# Mutating a minibinder against a STAS/SEC14 domain protein

The target is a STAS/SEC14 domain-containing protein from a marine sediment metagenome.

Target sequence: MDMKIPEYEFLKDKNILLLKPSLIHRSQDSIETLRKIIELVAKYGYPNVLGDFRGLEIDFSLWSTIEKSKQWKRLGVSWNVKLAAVFDKLEDGNLMRINTLFSHGFNVTAYTDYDEAIEWLSKT

Starting binder sequence: SEFEADFKKLKKKMKKVHKKAKKELKKAGVSDDDIEEELDDEEFEENVDEIIEIFKEEAKRTKDPEKLRKLMASEVEFFEGYQDDIKRELILQ

Co-folded model of the target and the binder:
């Protein structure tokens, strides 16, 4: 039996696409992973998205964040979706990265409490 | 501010990485058109300027100057890796 670690879950009752740590871990430096996420978002009808970064050591890169936000815009997707990121703690590097996404027009917020993120994503 | 030398060093190092990558691609026979598309000078300057401004804003509020300096050094290191990935991709095509 080929058991693999789940990479995402669509929370149907809340219309939230949960991106689990095993997928998010690769999204920092993989264009292929970014395309997969874009495809999942389209597949589920542009739901709100939760990125779960808990338990990860994440390499900080503003260059990568800027480039990926530009690539996303070039794909022509203009969405009114909310993006939440959940971390074990809010460090300066993670906050700088989230703030960079916000300055590029993404509706993004960082949390340390998973339930608070879910609650925010469930409104509107 | 106490970080002005750090900002200049960050920009200088990122420019060096960018120029070295373009030089290596030309030596490997990659066309000027492909190099400019993937390693555009204007886009590089815009991104670097934005990165410097982000670090300048963080420098105003940082409680740990040495941690901020490490983040700046890590940015250069990551950019080198990013450029290495682009070079491998262009050479293999």
């Amino acid at each position: 039996m080929d058991m693999k670690i789940p990479e995402y879950e669509f929370l149907k009752d809340k219309n939230i696409l949960l991106l689990k740590p095993s997928l998010i871990h690769r999204s920092q430096d993989s264009i292929e992973t970014l395309r997969k996420i874009i495809e999942l978002v389209a597949k589920y009808g542009y739901p709100n998205v939760l990125g779960d970064f808990r338990g990860l050591e994440i390499d900080f890169s503003l260059w990568s964040t800027i480039e990926k936000s530009k690539q996303w815009k070039r794909l022509g997707v203009s969405w009114n979706v909310k993006l939440a990121a959940v971390f074990d703690k809010l460090e300066d590097g993670n906050l700088m990265r989230i703030n960079t996404l916000f300055s590029h027009g993404f509706n993004v917020t960082a949390y340390t409490d998973y339930d608070e993120a879910i609650e925010w994503l469930s409104k509107t | 501010s106490e970080f002005e030398a750090d900002f200049k060093k960050l920009k200088k190092k990122m420019k060096k990485v960018h120029k070295k990558a373009k030089k290596e691609l030309k030596k490997a026979g990659v066309s000027d058109d492909d190099i400019e598309e993937e390693l555009d000078d204007e886009e590089f300057e815009e991104n670097v300027d934005e990165i410097i401004e982000i670090f300048k804003e963080e420098a105003k509020r940082t409680k740990d100057p040495e941690k901020l300096r490490k983040l700046m050094a890590s940015e250069v290191e990551f950019f080198e890796g990013y450029q290495d990935d682009i070079k491998r991709e262009l050479i293999l095509q």

Every structure and outcome here is a computational prediction, with nothing measured in the lab.

## Around the target's Leu62 and Trp63

Round 1: what does Glu75Asp do? The binder's Glu75 rests against target Ser61 and Leu62 and hydrogen bonds to the backbone of target Leu62 and Trp63.

Result: predicted binding is stronger, and this becomes the running best. Asp75 keeps those contacts and adds a hydrogen bond to target Ser61, while binder Ser74 gains one to the backbone of target Phe60. The shorter side chain probably positions its negative charge better at the start of a target helix, where backbone NH groups need partners.

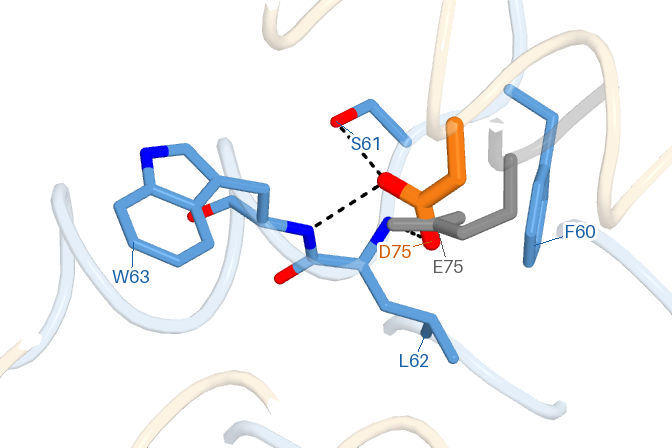
Glu75Asp beside target Ser61, Leu62 and Trp63, with the old side chain gray, the new one orange and target residues blue. These views use one predicted model apiece and draw its polar contacts as dashes; some don't hold up in repeat predictions, and the text doesn't count them.

Round 2: how does Glu50Arg + Phe55Ser + Arg61Glu + Leu71Phe fare? In the binder, Glu50 contacts target Ile66 and His104, Phe55 covers target Phe60, Leu62 and Met96, and Leu71 touches target Phe60. Binder Arg61 has no stable target contact.

Result: predicted binding is much weaker. Arg50 loses target Ile66, Ser55 only grazes target Met96, and Phe71 meets target Phe60 and Gly93. Removing a ring from a hydrophobic patch is a plausible cost, but no mutation is isolated.

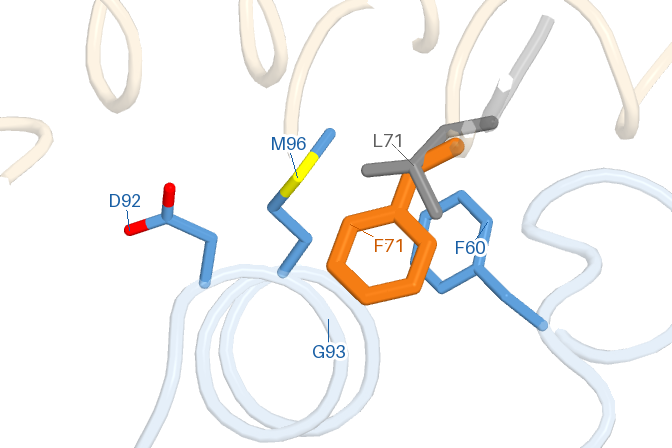
Leu71Phe near target Phe60, Asp92, Gly93 and Met96.

Round 3: what about Val48Ile + Glu58Gln + Tyr82Asn + Asp85Arg? The binder's Glu58 lies on target Met96, near the like charge of target Asp92, and Tyr82 contacts target Trp63 and Glu67. Binder Val48 and Asp85 skim target Trp63 and Asp29, respectively.

Result: the set is predicted to improve binding, and all four mutations carry forward. Gln58 stays on target Met96, while the other three make little or no contact. Relief of charge repulsion may contribute, though the credit cannot be divided.

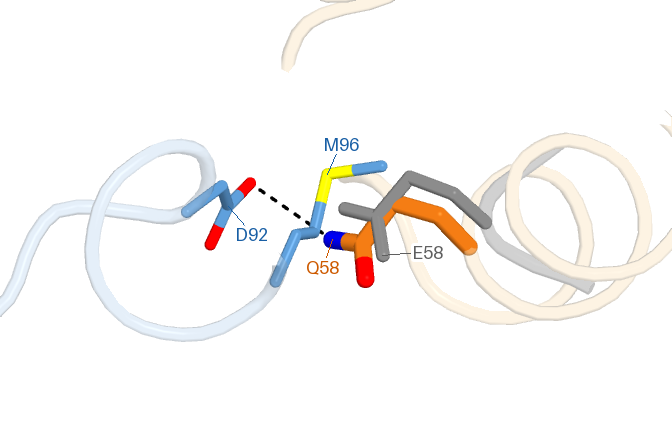
Glu58Gln beside target Asp92 and Met96.

## Along the target's Ile66, Lys70 and His104

Round 4: what follows from Phe44Val + Asn47Lys + Phe78Thr? Binder Phe44 and Asn47 lean on target Trp63, and Asn47 hydrogen bonds to target Glu67 and Lys70. Binder Phe78 covers target Ser61 and Ser64.

Result: the predicted effect is negative. Lys47 forms a salt bridge with target Glu67 but sits near the positive target Lys70. Val44 scarcely reaches target Trp63, and Thr78 loses target Ser64. Repulsion and lost packing may together outweigh the new bridge.

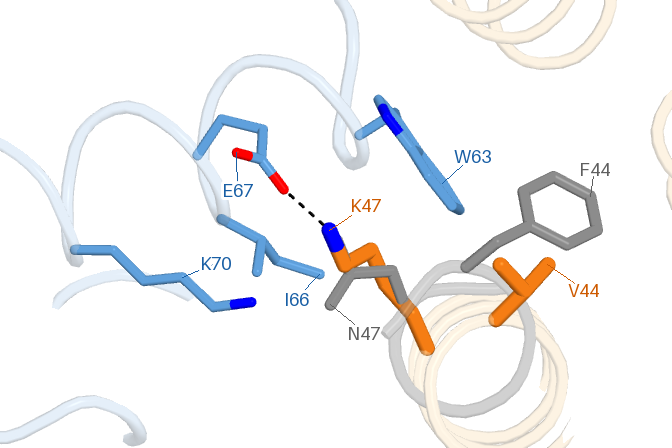
Asn47Lys and Phe44Val with target Trp63, Ile66, Glu67 and Lys70.

Round 5: how does Glu43Gln + Glu50His + Asp75Gln compare? Binder Glu43 pairs with target Lys70 near the like-charged target Glu67. Binder Glu50 contacts target Ile66 and His104, and Asp75 holds target Ser61, Leu62 and Trp63.

Result: this is predicted to weaken binding. Gln43 hydrogen bonds to target Lys70, and His50 trades target His104 for Ser103. Gln75 bonds to the backbone of target Phe60 and Leu62, giving up Ser61 and Trp63. Losing any of the three acids could matter.

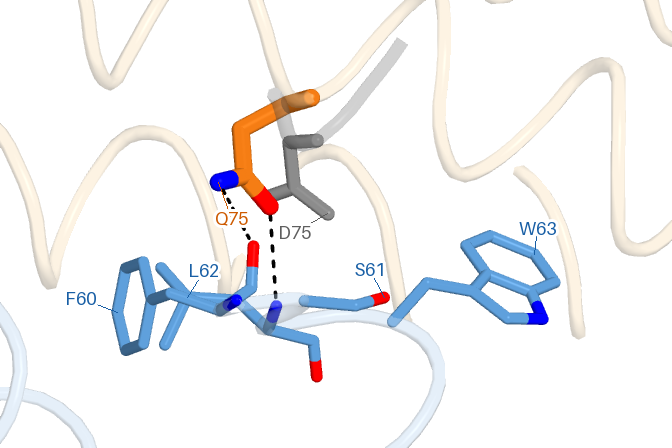
Asp75Gln beside target Phe60, Ser61, Leu62 and Trp63.

Round 6: what does Glu50Ser do alone? The binder's Glu50 lies along target Ile66 and His104 and hydrogen bonds to the histidine.

Result: predicted binding is weaker. Ser50 keeps the hydrogen bond but loses the packing against both residues, suggesting that glutamate's length matters as well as its polar tip.

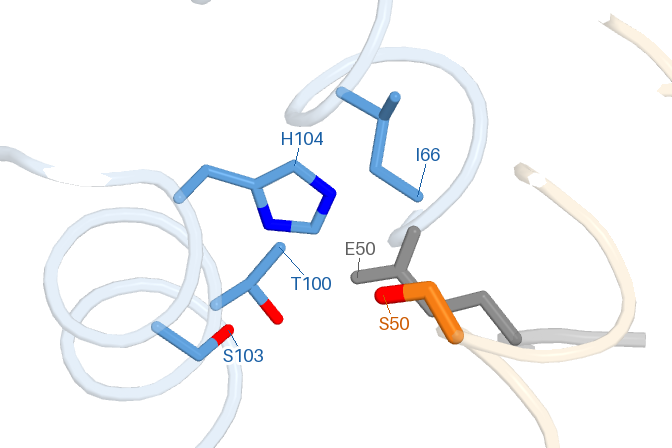
Glu50Ser among target Ile66, Thr100, Ser103 and His104.

## The hydrophobic patch from target Trp63 to Met96

Round 7: what happens with Phe79Tyr? The binder's Phe79 sits against target Trp63.

Result: the mutation is predicted to be tolerated, with little change, and the running best keeps Phe79. Tyrosine makes the same contact, so the ring probably does the work.

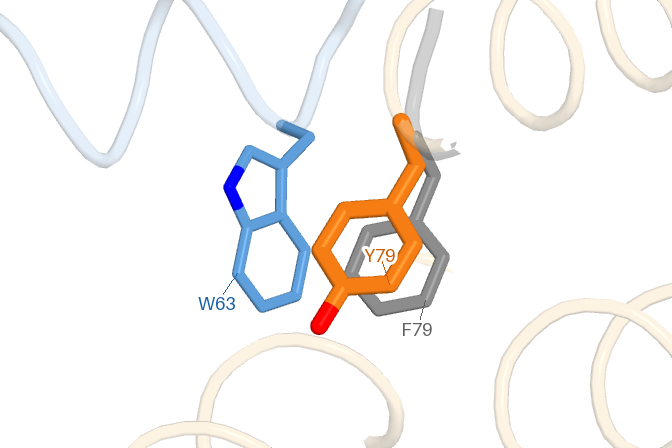
Phe79Tyr next to target Trp63.

Round 8: and Ile51Thr? Binder Ile51 nestles among target Leu62, Trp63 and Ile66.

Result: it is predicted to impair binding. Thr51 only brushes all three. A smaller, more polar side chain likely fills this greasy spot poorly.

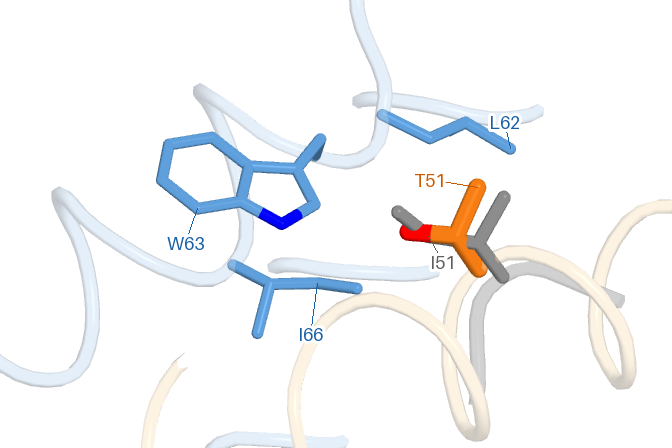
Ile51Thr facing target Leu62, Trp63 and Ile66.

Round 9: what comes of Phe7Met + Asn47Thr + Phe55Leu? Binder Phe7 has no consistent target contact. Binder Asn47 touches target Trp63 and bonds to target Glu67 and Lys70, while Phe55 covers target Phe60, Leu62 and Met96.

Result: the combination is predicted to be very damaging. Thr47 gains target Ile66 but loses the bond to target Glu67, Leu55 retains only target Leu62, and Met7 still makes no contact. Either loss could contribute, as could a change within the binder's fold.

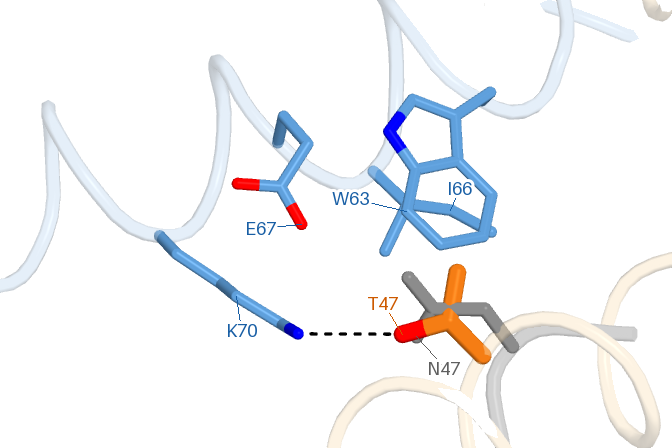
Asn47Thr with target Trp63, Ile66, Glu67 and Lys70.

Round 10: how does Phe55Trp fare? It enlarges the binder ring that spans target Phe60, Leu62 and Met96.

Result: predicted binding weakens. Trp55 makes only glancing contact with target Leu62 and Met96, and binder Ser74 and Asp75 each lose a hydrogen bond to the target backbone. The bulkier ring may disturb how the binder seats.

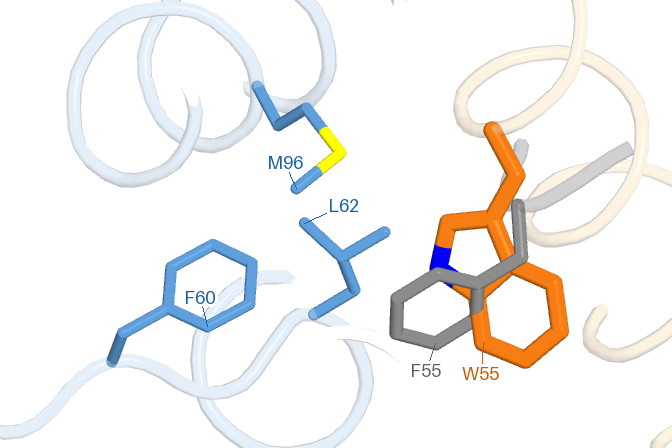
Phe55Trp against target Phe60, Leu62 and Met96.

Round 11: what does Glu43Val + Ile54Met + Lys67Arg bring? Binder Glu43 forms a salt bridge with target Lys70 close to target Glu67, and Ile54 touches target Leu62 and Thr100. Binder Lys67 has no lasting target contact.

Result: the predicted effect is positive, and all three join the running best. Met54 also reaches target Asn99, Arg67 forms a salt bridge with target Glu91, and Val43 largely withdraws from both charges. Binder Thr62, Leu68 and Leu71 gain contacts with target Asp92. The wider footprint may explain the gain, but no single mutation can claim it.

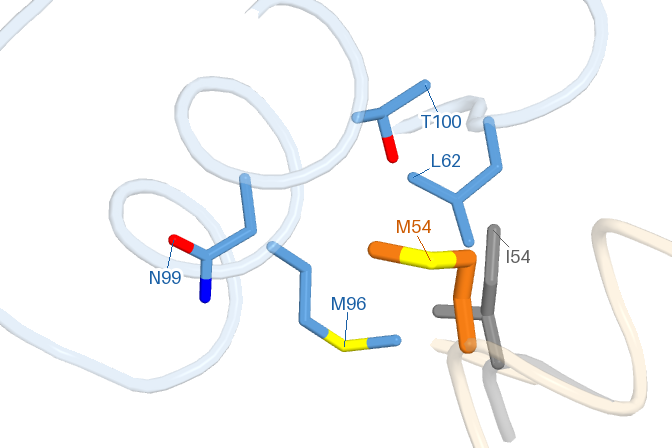
Ile54Met among target Leu62, Met96, Asn99 and Thr100.

Round 12: what does Phe55Leu do by itself? The binder's Phe55 still lies across target Phe60, Leu62 and Met96.

Result: leucine is predicted to weaken binding. It keeps target Leu62 and Met96 but misses Phe60. A branched side chain may fill this space less well than a flat ring.

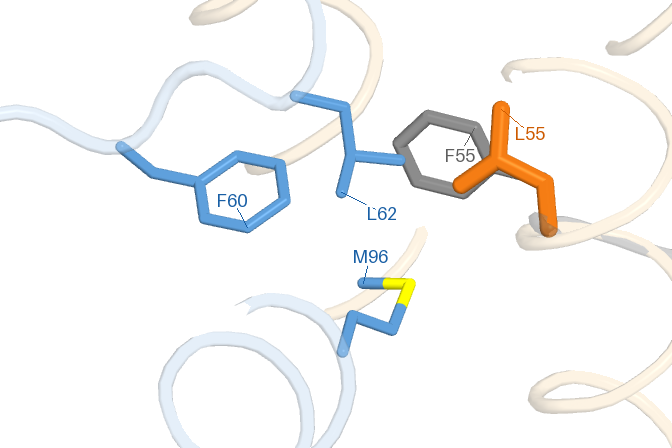
Phe55Leu with target Phe60, Leu62 and Met96.

## Around the target's Phe60 loop

Round 13: what is the effect of Asp75Asn? Binder Asp75 hydrogen bonds to target Ser61 and the backbone of target Leu62 and Trp63.

Result: predicted binding is far weaker, and the binder cannot be placed reliably. Asparagine has nearly the same shape but lacks the charge and swaps an acceptor for a donor, so the carboxylate itself appears crucial.

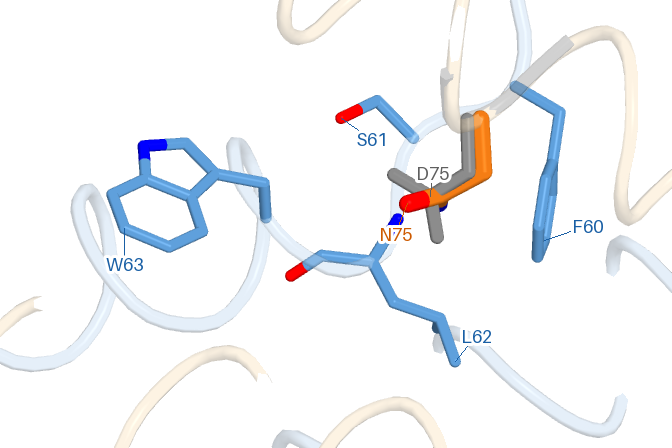
Asp75Asn, laid onto the earlier design's pose, beside target Ser61, Leu62 and Trp63.

Round 14: how about Phe44Leu + Ile48Phe + Glu50Lys + Leu71Phe? In the binder, Phe44 touches target Trp63, Glu50 engages target Ile66, Ser103 and His104, and Leu71 meets target Phe60, Asp92 and Gly93. Binder Ile48 has no regular target contact.

Result: the predicted effect is strongly negative. No trustworthy arrangement of the complex emerges, so contacts cannot show which mutation is responsible.

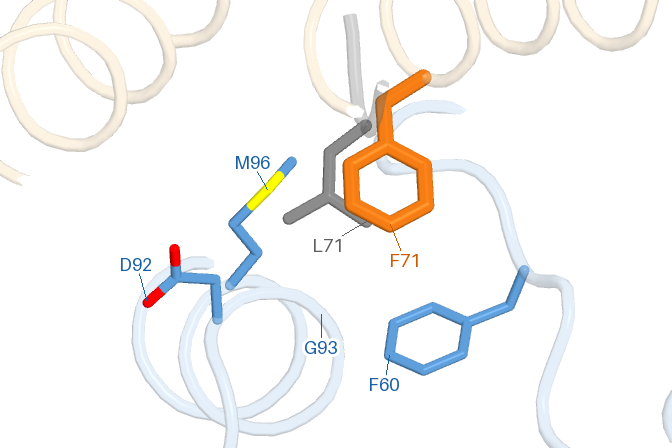
Leu71Phe with target Phe60, Asp92, Gly93 and Met96.

Round 15: what does Phe55Tyr change? It adds a hydroxyl to the binder ring lying on target Phe60, Leu62 and Met96.

Result: predicted binding is about the same, and Phe55 stays. Like leucine, Tyr55 contacts target Leu62 and Met96 without Phe60. That lost contact therefore does not explain leucine's outcome, and a six-membered aromatic ring seems to be what counts.

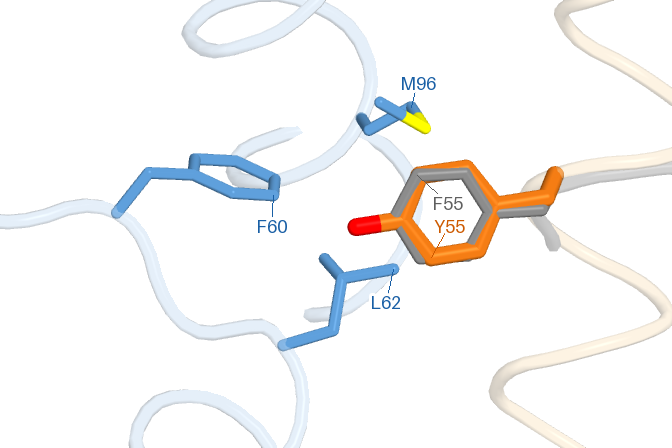
Phe55Tyr near target Phe60, Leu62 and Met96.

Round 16: how does Ser74Arg compare? Binder Ser74 hydrogen bonds to the backbone of target Phe60.

Result: the predicted effect is neutral, and the running best keeps serine. Arg74 merely skims target Phe60, while binder Leu68 and Leu71 pick up target Met96. The hydrogen bond seems dispensable, or is offset by this packing.

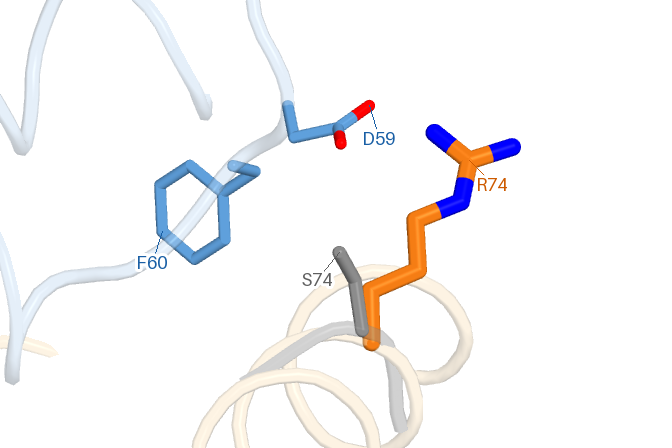
Ser74Arg beside target Asp59 and Phe60.

Round 17: what happens with Leu71Ala? Binder Leu71 sits against target Phe60, Asp92 and Gly93.

Result: alanine is predicted to impair binding severely, leaving no dependable model of the complex. Leucine probably fills a space between these target segments that a methyl group cannot.

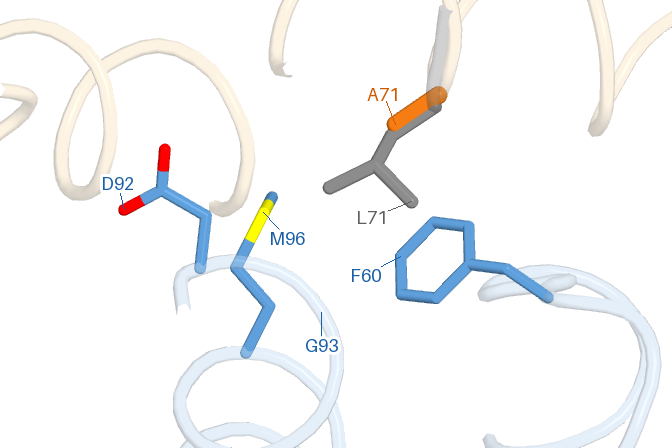
Leu71Ala, laid onto the earlier design's pose, near target Phe60, Asp92, Gly93 and Met96.

Round 18: what about Phe55Arg + Thr62Lys + Phe78Trp? In the binder, Phe55 covers target Phe60, Leu62 and Met96, Thr62 hydrogen bonds to target Asp92, and Phe78 rests on target Ser61 and Ser64.

Result: predicted binding is much weaker, with no reliable placement from which to read contacts. A charge in the hydrophobic patch is a likely problem, though the other mutations may share the blame.

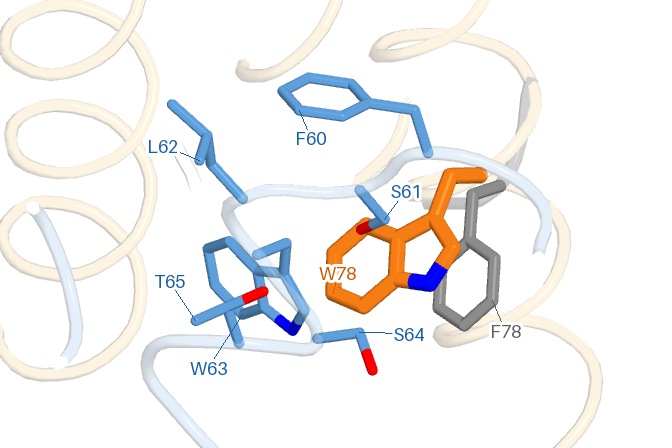
Phe78Trp, laid onto the earlier design's pose, beside target residues Phe60 through Thr65.

## The whole interface

The best design overall comes from round 11, and its predicted binding is far stronger than the starting binder's. It carries Glu43Val + Val48Ile + Ile54Met + Glu58Gln + Lys67Arg + Glu75Asp + Tyr82Asn + Asp85Arg.

Final binder sequence: SEFEADFKKLKKKMKKVHKKAKKELKKAGVSDDDIEEELDDEVFEENIDEIIEMFKEQAKRTKDPERLRKLMASDVEFFEGNQDRIKRELILQ

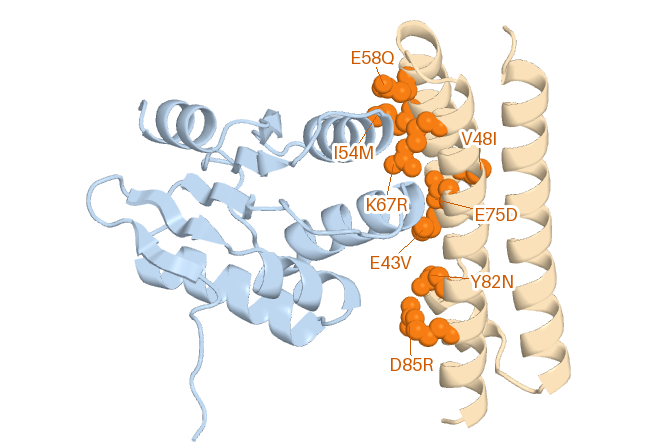
The final complex, with the target pale blue, the binder pale orange and side chains that differ from the start as orange spheres.

The predictions favor a charged anchor beside a closely fitted hydrophobic surface. The anchor is aspartate at binder position 75, facing target Ser61 and the backbone of target Leu62 and Trp63. The surface needs Ile51 against target Leu62, Trp63 and Ile66, phenylalanine or tyrosine at binder position 55 against target Leu62 and Met96, and Leu71 beside target Phe60. Binder Phe44, Phe78 and Phe79 add aromatic packing.

At the edges, the favored design keeps Glu50 reaching to target His104 and Asn47 bonding to target Glu67 and Lys70. It also places a neutral Gln58 by target Asp92, Arg67 by target Glu91 and Met54 by target Asn99, although these three are supported only as parts of combinations.

The changes predicted to be worth avoiding in the binder are removing the charge at 75, shrinking the side chains at 50, 51 or 71, and replacing the ring at 55 with leucine or the bulkier tryptophan.